The surface covered by the nanobody lay on an RNA-binding S4 domain-containing protein from Synechococcales. It comprised one face of a helix, the loop following it, and a neighbouring strand and turn, and it mixed charged side chains with exposed leucines.

Target sequence, possibly one domain of the full protein: MAVRFELRPVAELALPAPRPQRDLHTVEASQRLDAVASAGFGLSRNRMATLIREGAVRINWKVVTSPSRELAVGERVQLEGRGELRVEGVSETKRGCWRIHLIRS

Starting nanobody: QVQLQESGGGLVQPGGSLRLSCAASGRTSDIRRSSWFRQAPGKEREFVATAWPLSGTTFYADSVQGRFTVSRDNAKNTVYLQMNSLKPEDTAVYYCAIRLAVGYGGFQDYWGQGTQVTVSS

A model of the two together, with the target as the first chain:
Amino acid sequence: MAVRFELRPVAELALPAPRPQRDLHTVEASQRLDAVASAGFGLSRNRMATLIREGAVRINWKVVTSPSRELAVGERVQLEGRGELRVEGVSETKRGCWRIHLIRS
Amino acid sequence: QVQLQESGGGLVQPGGSLRLSCAASGRTSDIRRSSWFRQAPGKEREFVATAWPLSGTTFYADSVQGRFTVSRDNAKNTVYLQMNSLKPEDTAVYYCAIRLAVGYGGFQDYWGQGTQVTVSS
């Protein structure tokens, strides 16, 4: 089993509470980073693209500066100071758009 | 060689204010990101604030939102953290971090040595 605790002076350690998580569902024309992250973090598409280009965004902890980078299930998108999105599911709609399930934390 | 000099820490009573400064010297380029973090004894380092100048975006940790403000003086290559309505739980060593552009489209992050802020009654 994985170690769950760090040593604390007063009691057997309680694990840190998980960050609050929020399920988000969005429909986008593509799986582009700028589209998905703008929806997930609640920022305008243009502001999100600028943040990506200036290096504010990581996918799986590696900096990505291309707003057009397509996301896949299982990837985690980090924006420092705003949190993390995890791509939980992606499915195509009848009209050729993409329904994307995100967990924001 | 780039060096960061933090200043402005100290002892303050609850409800008081401090302004931290982080001055970058040496071979500097435009600041591409400025951030503040803090670490209380026995705790993990936590995010406080960050500013992204190209997008004009600033983010704050929930615990400081509305009380702390990041600003900068580009002519002096200095970033500030204005801390108002200080509380005992704000007691920590505060670190500034800046990102500068380097050649060929790269970035380099620099960290200050930290400045102590103590809020006690």

Residues are numbered sequentially along each chain, not by an antibody scheme. All structures and binding outcomes were predictions, with no measured affinities behind them.

Initially, the binder's CDR2 lay along the target helix, with Trp52 against target Leu51, Glu54, Gly55 and Ala56. Binder Phe59 and framework Phe47 covered the region around target Gly81. Each mutant was built on and compared with the best design so far, called the template.

## Mutant 1: S35A, L54I and F107L

Binder Leu54 in CDR2 packed against target Glu54 and made a backbone hydrogen bond to it. Ser35 in CDR1 only grazed target Glu80, as Phe107 in CDR3 did target Glu54. The predicted verdict on the three changes was weaker binding, and the template was kept. No reliable complex emerged, so the responsible change could not be identified.

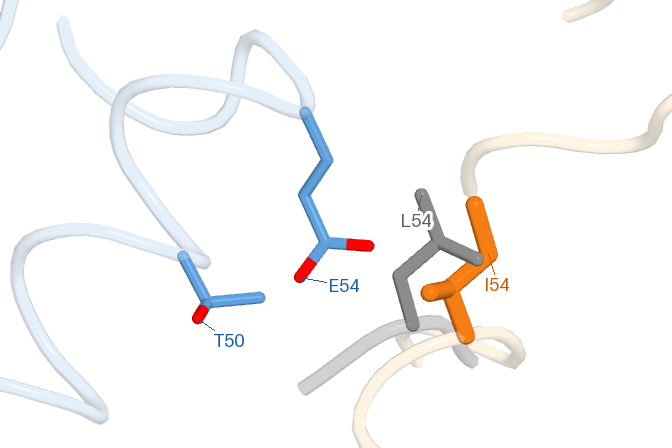
L54I overlaid on the earlier pose near target Thr50 and Glu54, with the old side chain gray, the new one orange and target residues blue. Dashes in these pictures mark polar contacts in a single prediction; the text follows the consensus of the predictions, so the two can differ.

## Mutant 2: P53V and A101E

Binder Pro53 in CDR2 brushed target Glu54, while Ala101 in CDR3 had no stable contact. As a result of these changes, predicted affinity increased, and the mutant became the template. Neither new side chain engaged the target appreciably. Around target Glu80, however, binder Arg33 and Trp52 gained packing and Arg99 gained a salt bridge, while Phe47 lost contact. Removing proline's backbone constraint may have let CDR2 resettle, although neither change was tested alone.

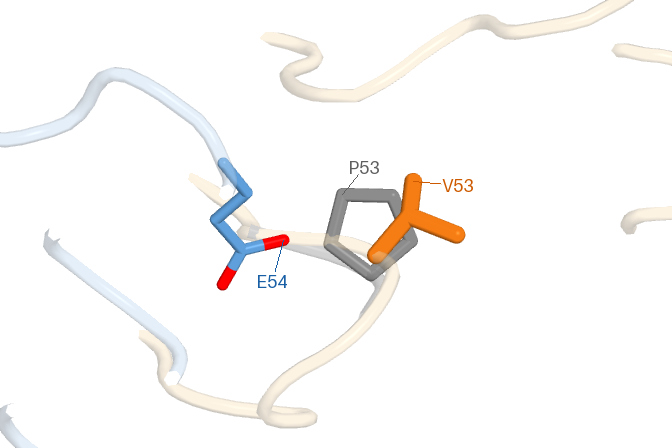
P53V beside target Glu54.

## Mutant 3: T50N, R99Q and G105N

In CDR3, binder Arg99 hydrogen-bonded to the backbone of target Gly55 and paired with Glu80, despite the like charge of target Arg58 nearby. Binder Thr50 in CDR2 skimmed target Glu80, and Gly105 in CDR3 made no lasting contact. With these substitutions, affinity was expected to fall sharply, and they were discarded. The binder had no dependable placement. Losing arginine's reach and charge was one possible cause among the three changes.

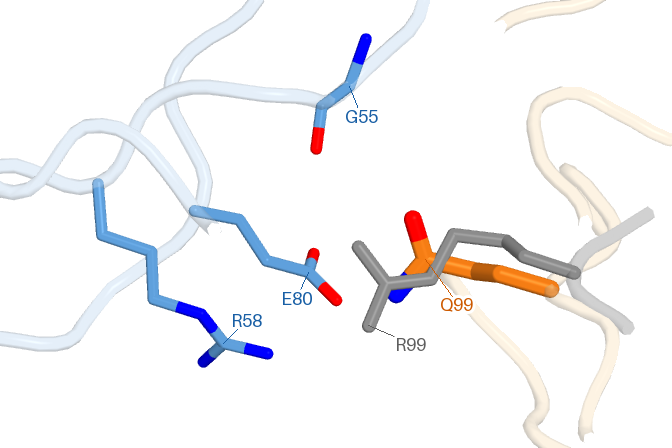
R99Q overlaid on the earlier pose, with target Gly55, Arg58 and Glu80.

## Mutant 4: Q108E

Binder Gln108 in CDR3 had no regular contact with the target. Modelled binding held about steady, and the template stayed. Glutamate made no contact either, so the added charge probably lay too far away to matter.

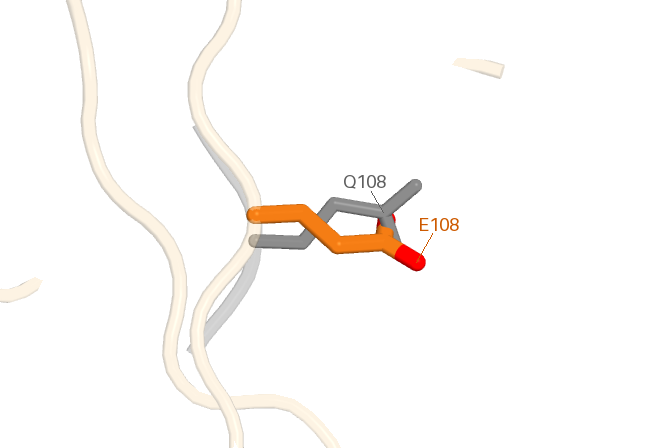
Q108E, with no target residue close enough to draw.

## Mutant 5: S55G and R99Y

Binder Ser55 in CDR2 packed against target Thr50 and Leu51, made backbone hydrogen bonds to Arg47 and Glu54, and bonded to Glu54 through its side chain too. Binder Arg99 engaged target Gly55 and Glu80. Together the changes lowered predicted affinity greatly and were not retained. No convincing pose was found. The mutant lacked both a hydroxyl and a positive charge that had met target glutamates, and either loss could have contributed.

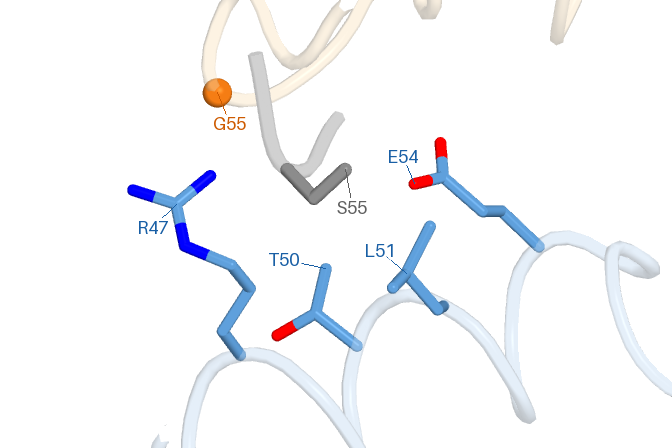
S55G overlaid on the earlier pose, with target Arg47, Thr50, Leu51 and Glu54.

## Mutant 6: G106V

Binder Gly106 in CDR3 lacked any stable target contact. With valine there, affinity was expected to increase, and the mutant became the template. Valine also stayed clear of the target, so contacts did not explain the gain. It may have restricted a flexible loop, as it permits fewer backbone conformations than glycine.

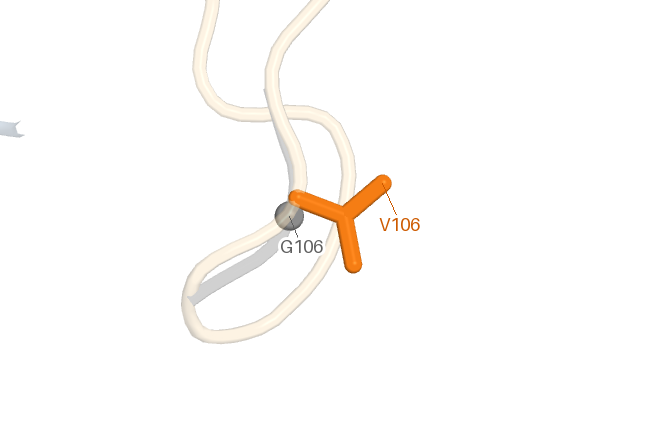
G106V, with no target residue within drawing range.

## Mutant 7: L54Y

Binder Leu54 met target Glu54 through packing and a backbone hydrogen bond. The computed verdict was much weaker binding, and leucine was kept. Tyrosine preserved both interactions, but neighbouring binder Val53 lost a backbone hydrogen bond to target Glu54 that the template had by then acquired. The bulky ring may have shifted the loop around that glutamate.

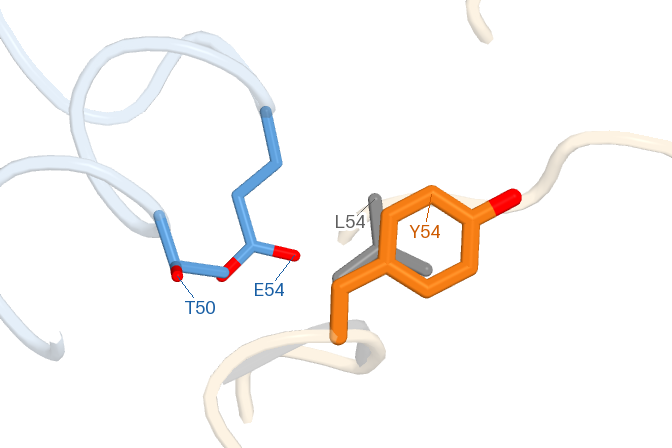
L54Y beside target Thr50 and Glu54.

## Mutant 8: S29D and T57V

Binder Thr57 in CDR2 hydrogen-bonded to target Arg47 and packed against Leu51, whereas Ser29 in CDR1 had no consistent contact. After both changes, predicted affinity held roughly level, and neither was adopted. Asp29 remained out of contact. Val57 lost the hydrogen bond but packed against both target residues, which perhaps compensated.

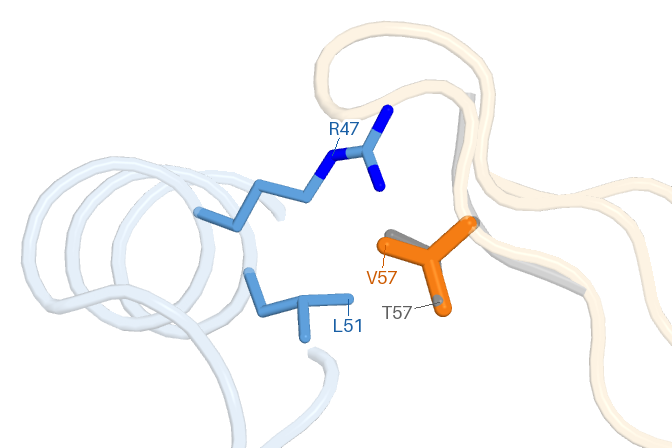
T57V with target Arg47 and Leu51.

## Mutant 9: S55T

Binder Ser55 sat against target Thr50 and Leu51, hydrogen-bonding to Arg47 and Glu54. With threonine in its place, affinity was expected to drop steeply, and the template was retained. Thr55 kept the packing and both bonds to target Glu54, but only packed against Arg47, and binder Thr57 lost contact with target Leu51. The extra methyl group probably crowded a tight site, so a hydroxyl alone was insufficient.

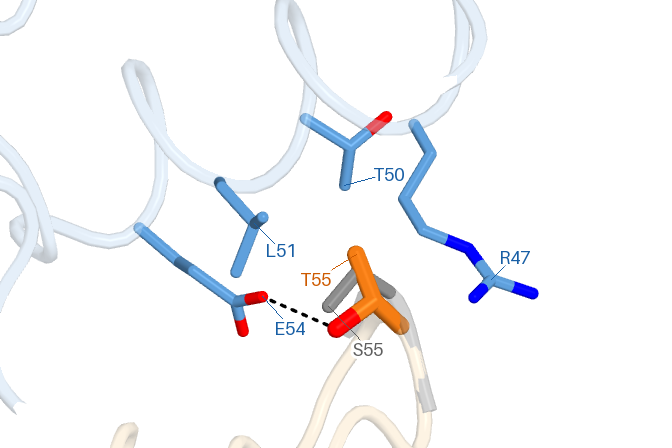
S55T among target Arg47, Thr50, Leu51 and Glu54.

## Mutant 10: T57I

Binder Thr57 offered a hydrogen bond to target Arg47 and packing to Leu51. Predicted binding worsened, and the change was dropped. Isoleucine packed against both residues without the bond, just as valine had. Its additional carbon may therefore have exceeded the available room.

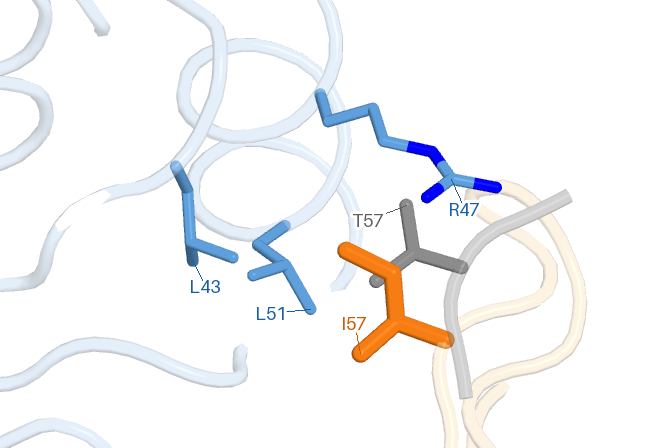
T57I with target Leu43, Arg47 and Leu51.

## Mutant 11: R32E, R33L and S55F

In CDR1, binder Arg32 rested on target Glu54, and Arg33 packed and formed a salt bridge with target Glu80. Binder Ser55 was hydrogen-bonded to the target helix. These changes reduced computed affinity severely, leaving the template in place. No credible complex was obtained. A negative charge near target Glu54, a lost salt bridge and a large ring at the serine site were all possible causes.

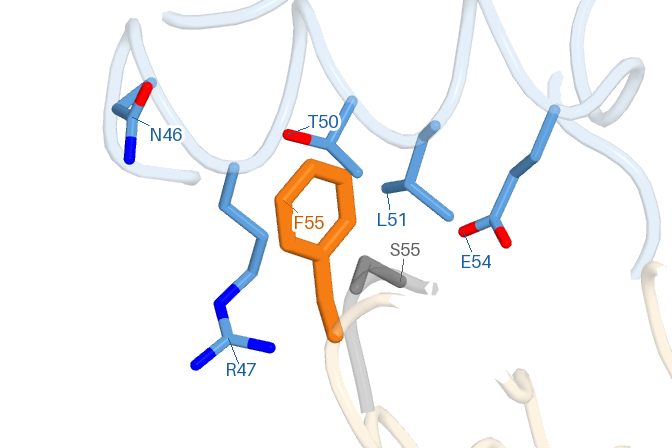
S55F overlaid on the earlier pose, with target Asn46, Arg47, Thr50, Leu51 and Glu54.

## Mutant 12: R32K and S55A

Binder Arg32 packed against target Glu54, to which Ser55 was hydrogen-bonded. With both replaced, affinity was expected to be far lower, and the mutant was set aside. Lys32 scarcely reached the glutamate. Ala55 kept its packing and its backbone bond to target Glu54, but lost the side-chain bond and the bond to Arg47. Binder Thr57 shifted its packing from target Leu51 to Arg47, and Phe107 lost its packing on target Glu54. A looser hold on that glutamate was a likely cause, to which either change could have contributed.

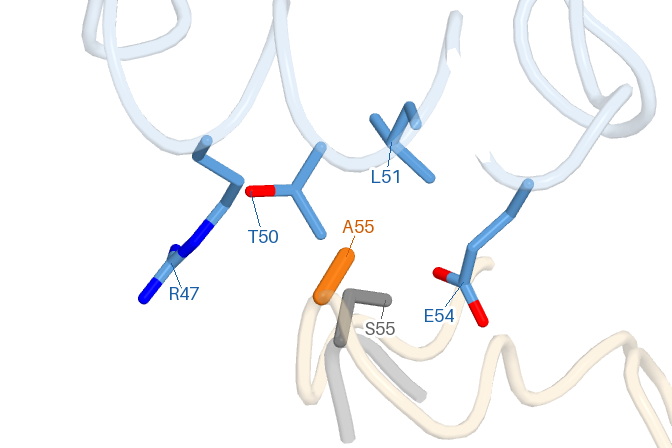
S55A with target Arg47, Thr50, Leu51 and Glu54, the old binder overlaid on the new pose.

## Mutant 13: S29D, T57V and L100S

Binder Thr57 touched target Arg47 and Leu51, while Ser29 and the CDR3 residue Leu100 had no persistent contacts. Modelled binding remained about the same, and the template stood. Val57 again exchanged its hydrogen bond for packing, and Asp29 and Ser100 stayed off the target. Binder Arg99 lost its bond to target Gly55, suggesting that this bond was not essential.

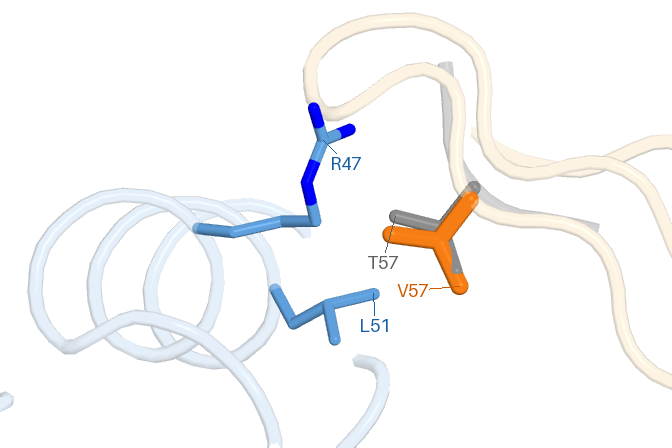
T57V beside target Arg47 and Leu51.

## Mutant 14: T57V

Binder Thr57, bonded to target Arg47 and resting on Leu51, was here changed alone. Predicted affinity was essentially unaltered, so threonine remained. Valine packed against both target residues, confirming that a nonpolar side chain of threonine's size was tolerated in the model.

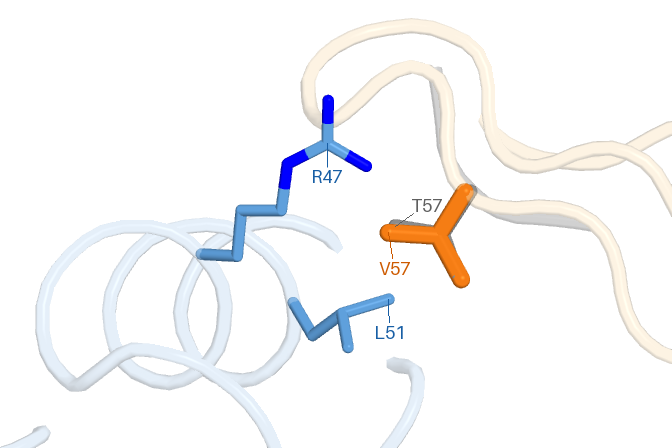
The single change T57V with target Arg47 and Leu51.

## Mutant 15: S55Y and T57I

Binder Ser55 and Thr57 both contacted target Arg47 and Leu51, with Ser55 also engaging Thr50 and Glu54. With both enlarged, affinity was expected to decline greatly, and the pair was not carried forward. No trustworthy pose resulted. Isoleucine alone had been unfavorable, and tyrosine probably added crowding against the helix.

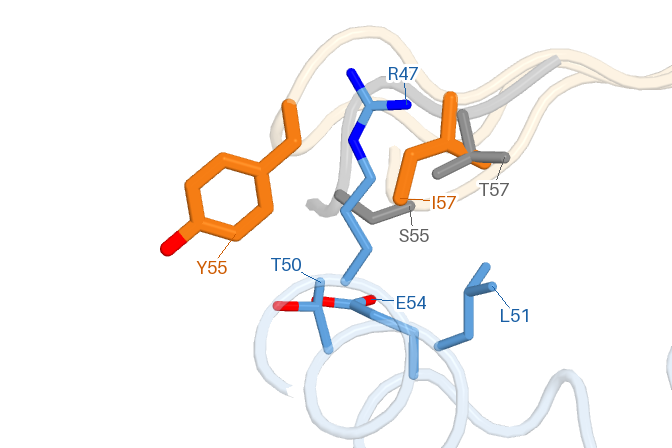
S55Y and T57I with target Arg47, Thr50, Leu51 and Glu54.

## Mutant 16: R33G, T57S and Y104P

Binder Arg33 packed and paired with target Glu80, Thr57 met target Arg47 and Leu51, and Tyr104 in CDR3 had no stable contact. Predicted binding improved, and the mutant became the template. Ser57 kept the hydrogen bond to target Arg47 but not the packing, while Gly33 and Pro104 made no lasting contacts. At target Glu80, binder Trp52 lost its packing and Arg99 its salt bridge, but Phe47 regained contact. Binder Phe59 also gained packing on target Leu51. Smaller side chains may have let these rings settle closer, or proline may have stiffened CDR3, but no change could be credited individually.

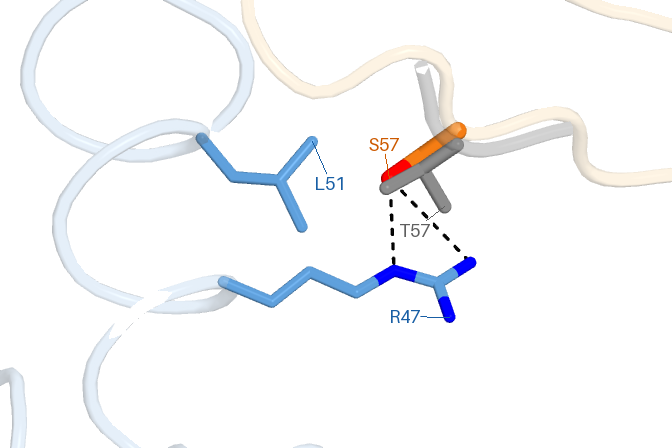
T57S with target Arg47 and Leu51.

## The resulting design and the target's preferences

Mutant 16 was the best design overall, carrying R33G, P53V, T57S, A101E, Y104P and G106V. Its interface was modelled with confidence, and its predicted binding far exceeded that of the starting nanobody.

Final sequence: QVQLQESGGGLVQPGGSLRLSCAASGRTSDIRGSSWFRQAPGKEREFVATAWVLSGSTFYADSVQGRFTVSRDNAKNTVYLQMNSLKPEDTAVYYCAIRLEVGPGVFQDYWGQGTQVTVSS

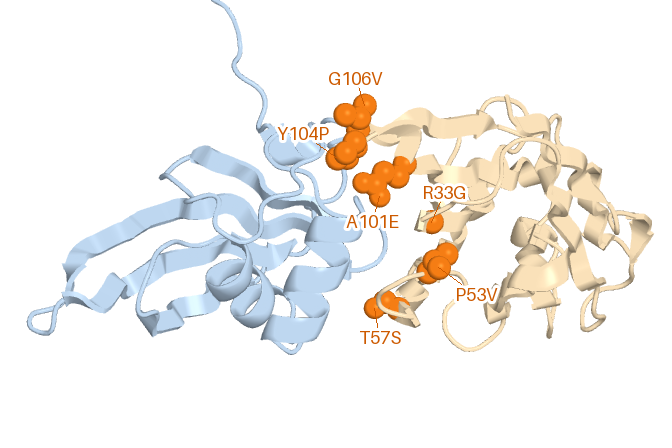
The whole final complex, with the target pale blue, the binder pale orange and side chains differing from the start as orange spheres.

The predictions favored a close-fitting CDR2 around target Glu54, with backbone hydrogen bonds from binder positions 53 to 55, flanked by Arg32 and Phe107. Position 55 called for serine, small and able to hydrogen-bond. Every mutant replacing it fared far worse, although only threonine was tested alone. Leucine was preferred to tyrosine at position 54, and position 57 suited a small residue, whether serine, threonine or valine.

Aromatic side chains supplied much of the packing: binder Trp52 on the end of the target helix, Phe59 on target Leu51, Leu79, Gly81 and Arg82, Phe47 on target Glu80 and Gly81, and Phe107 extending to target Val63 and Thr65. Their individual contributions were not isolated. Binder Arg99 seemed worth keeping, though it was only replaced in combinations, whereas salt bridges to target Glu80 appeared dispensable. Changes in CDR3 away from the target could also help, as G106V did. Above all, the predictions favored avoiding added bulk at binder positions 54, 55 and 57, where CDR2 met the target helix.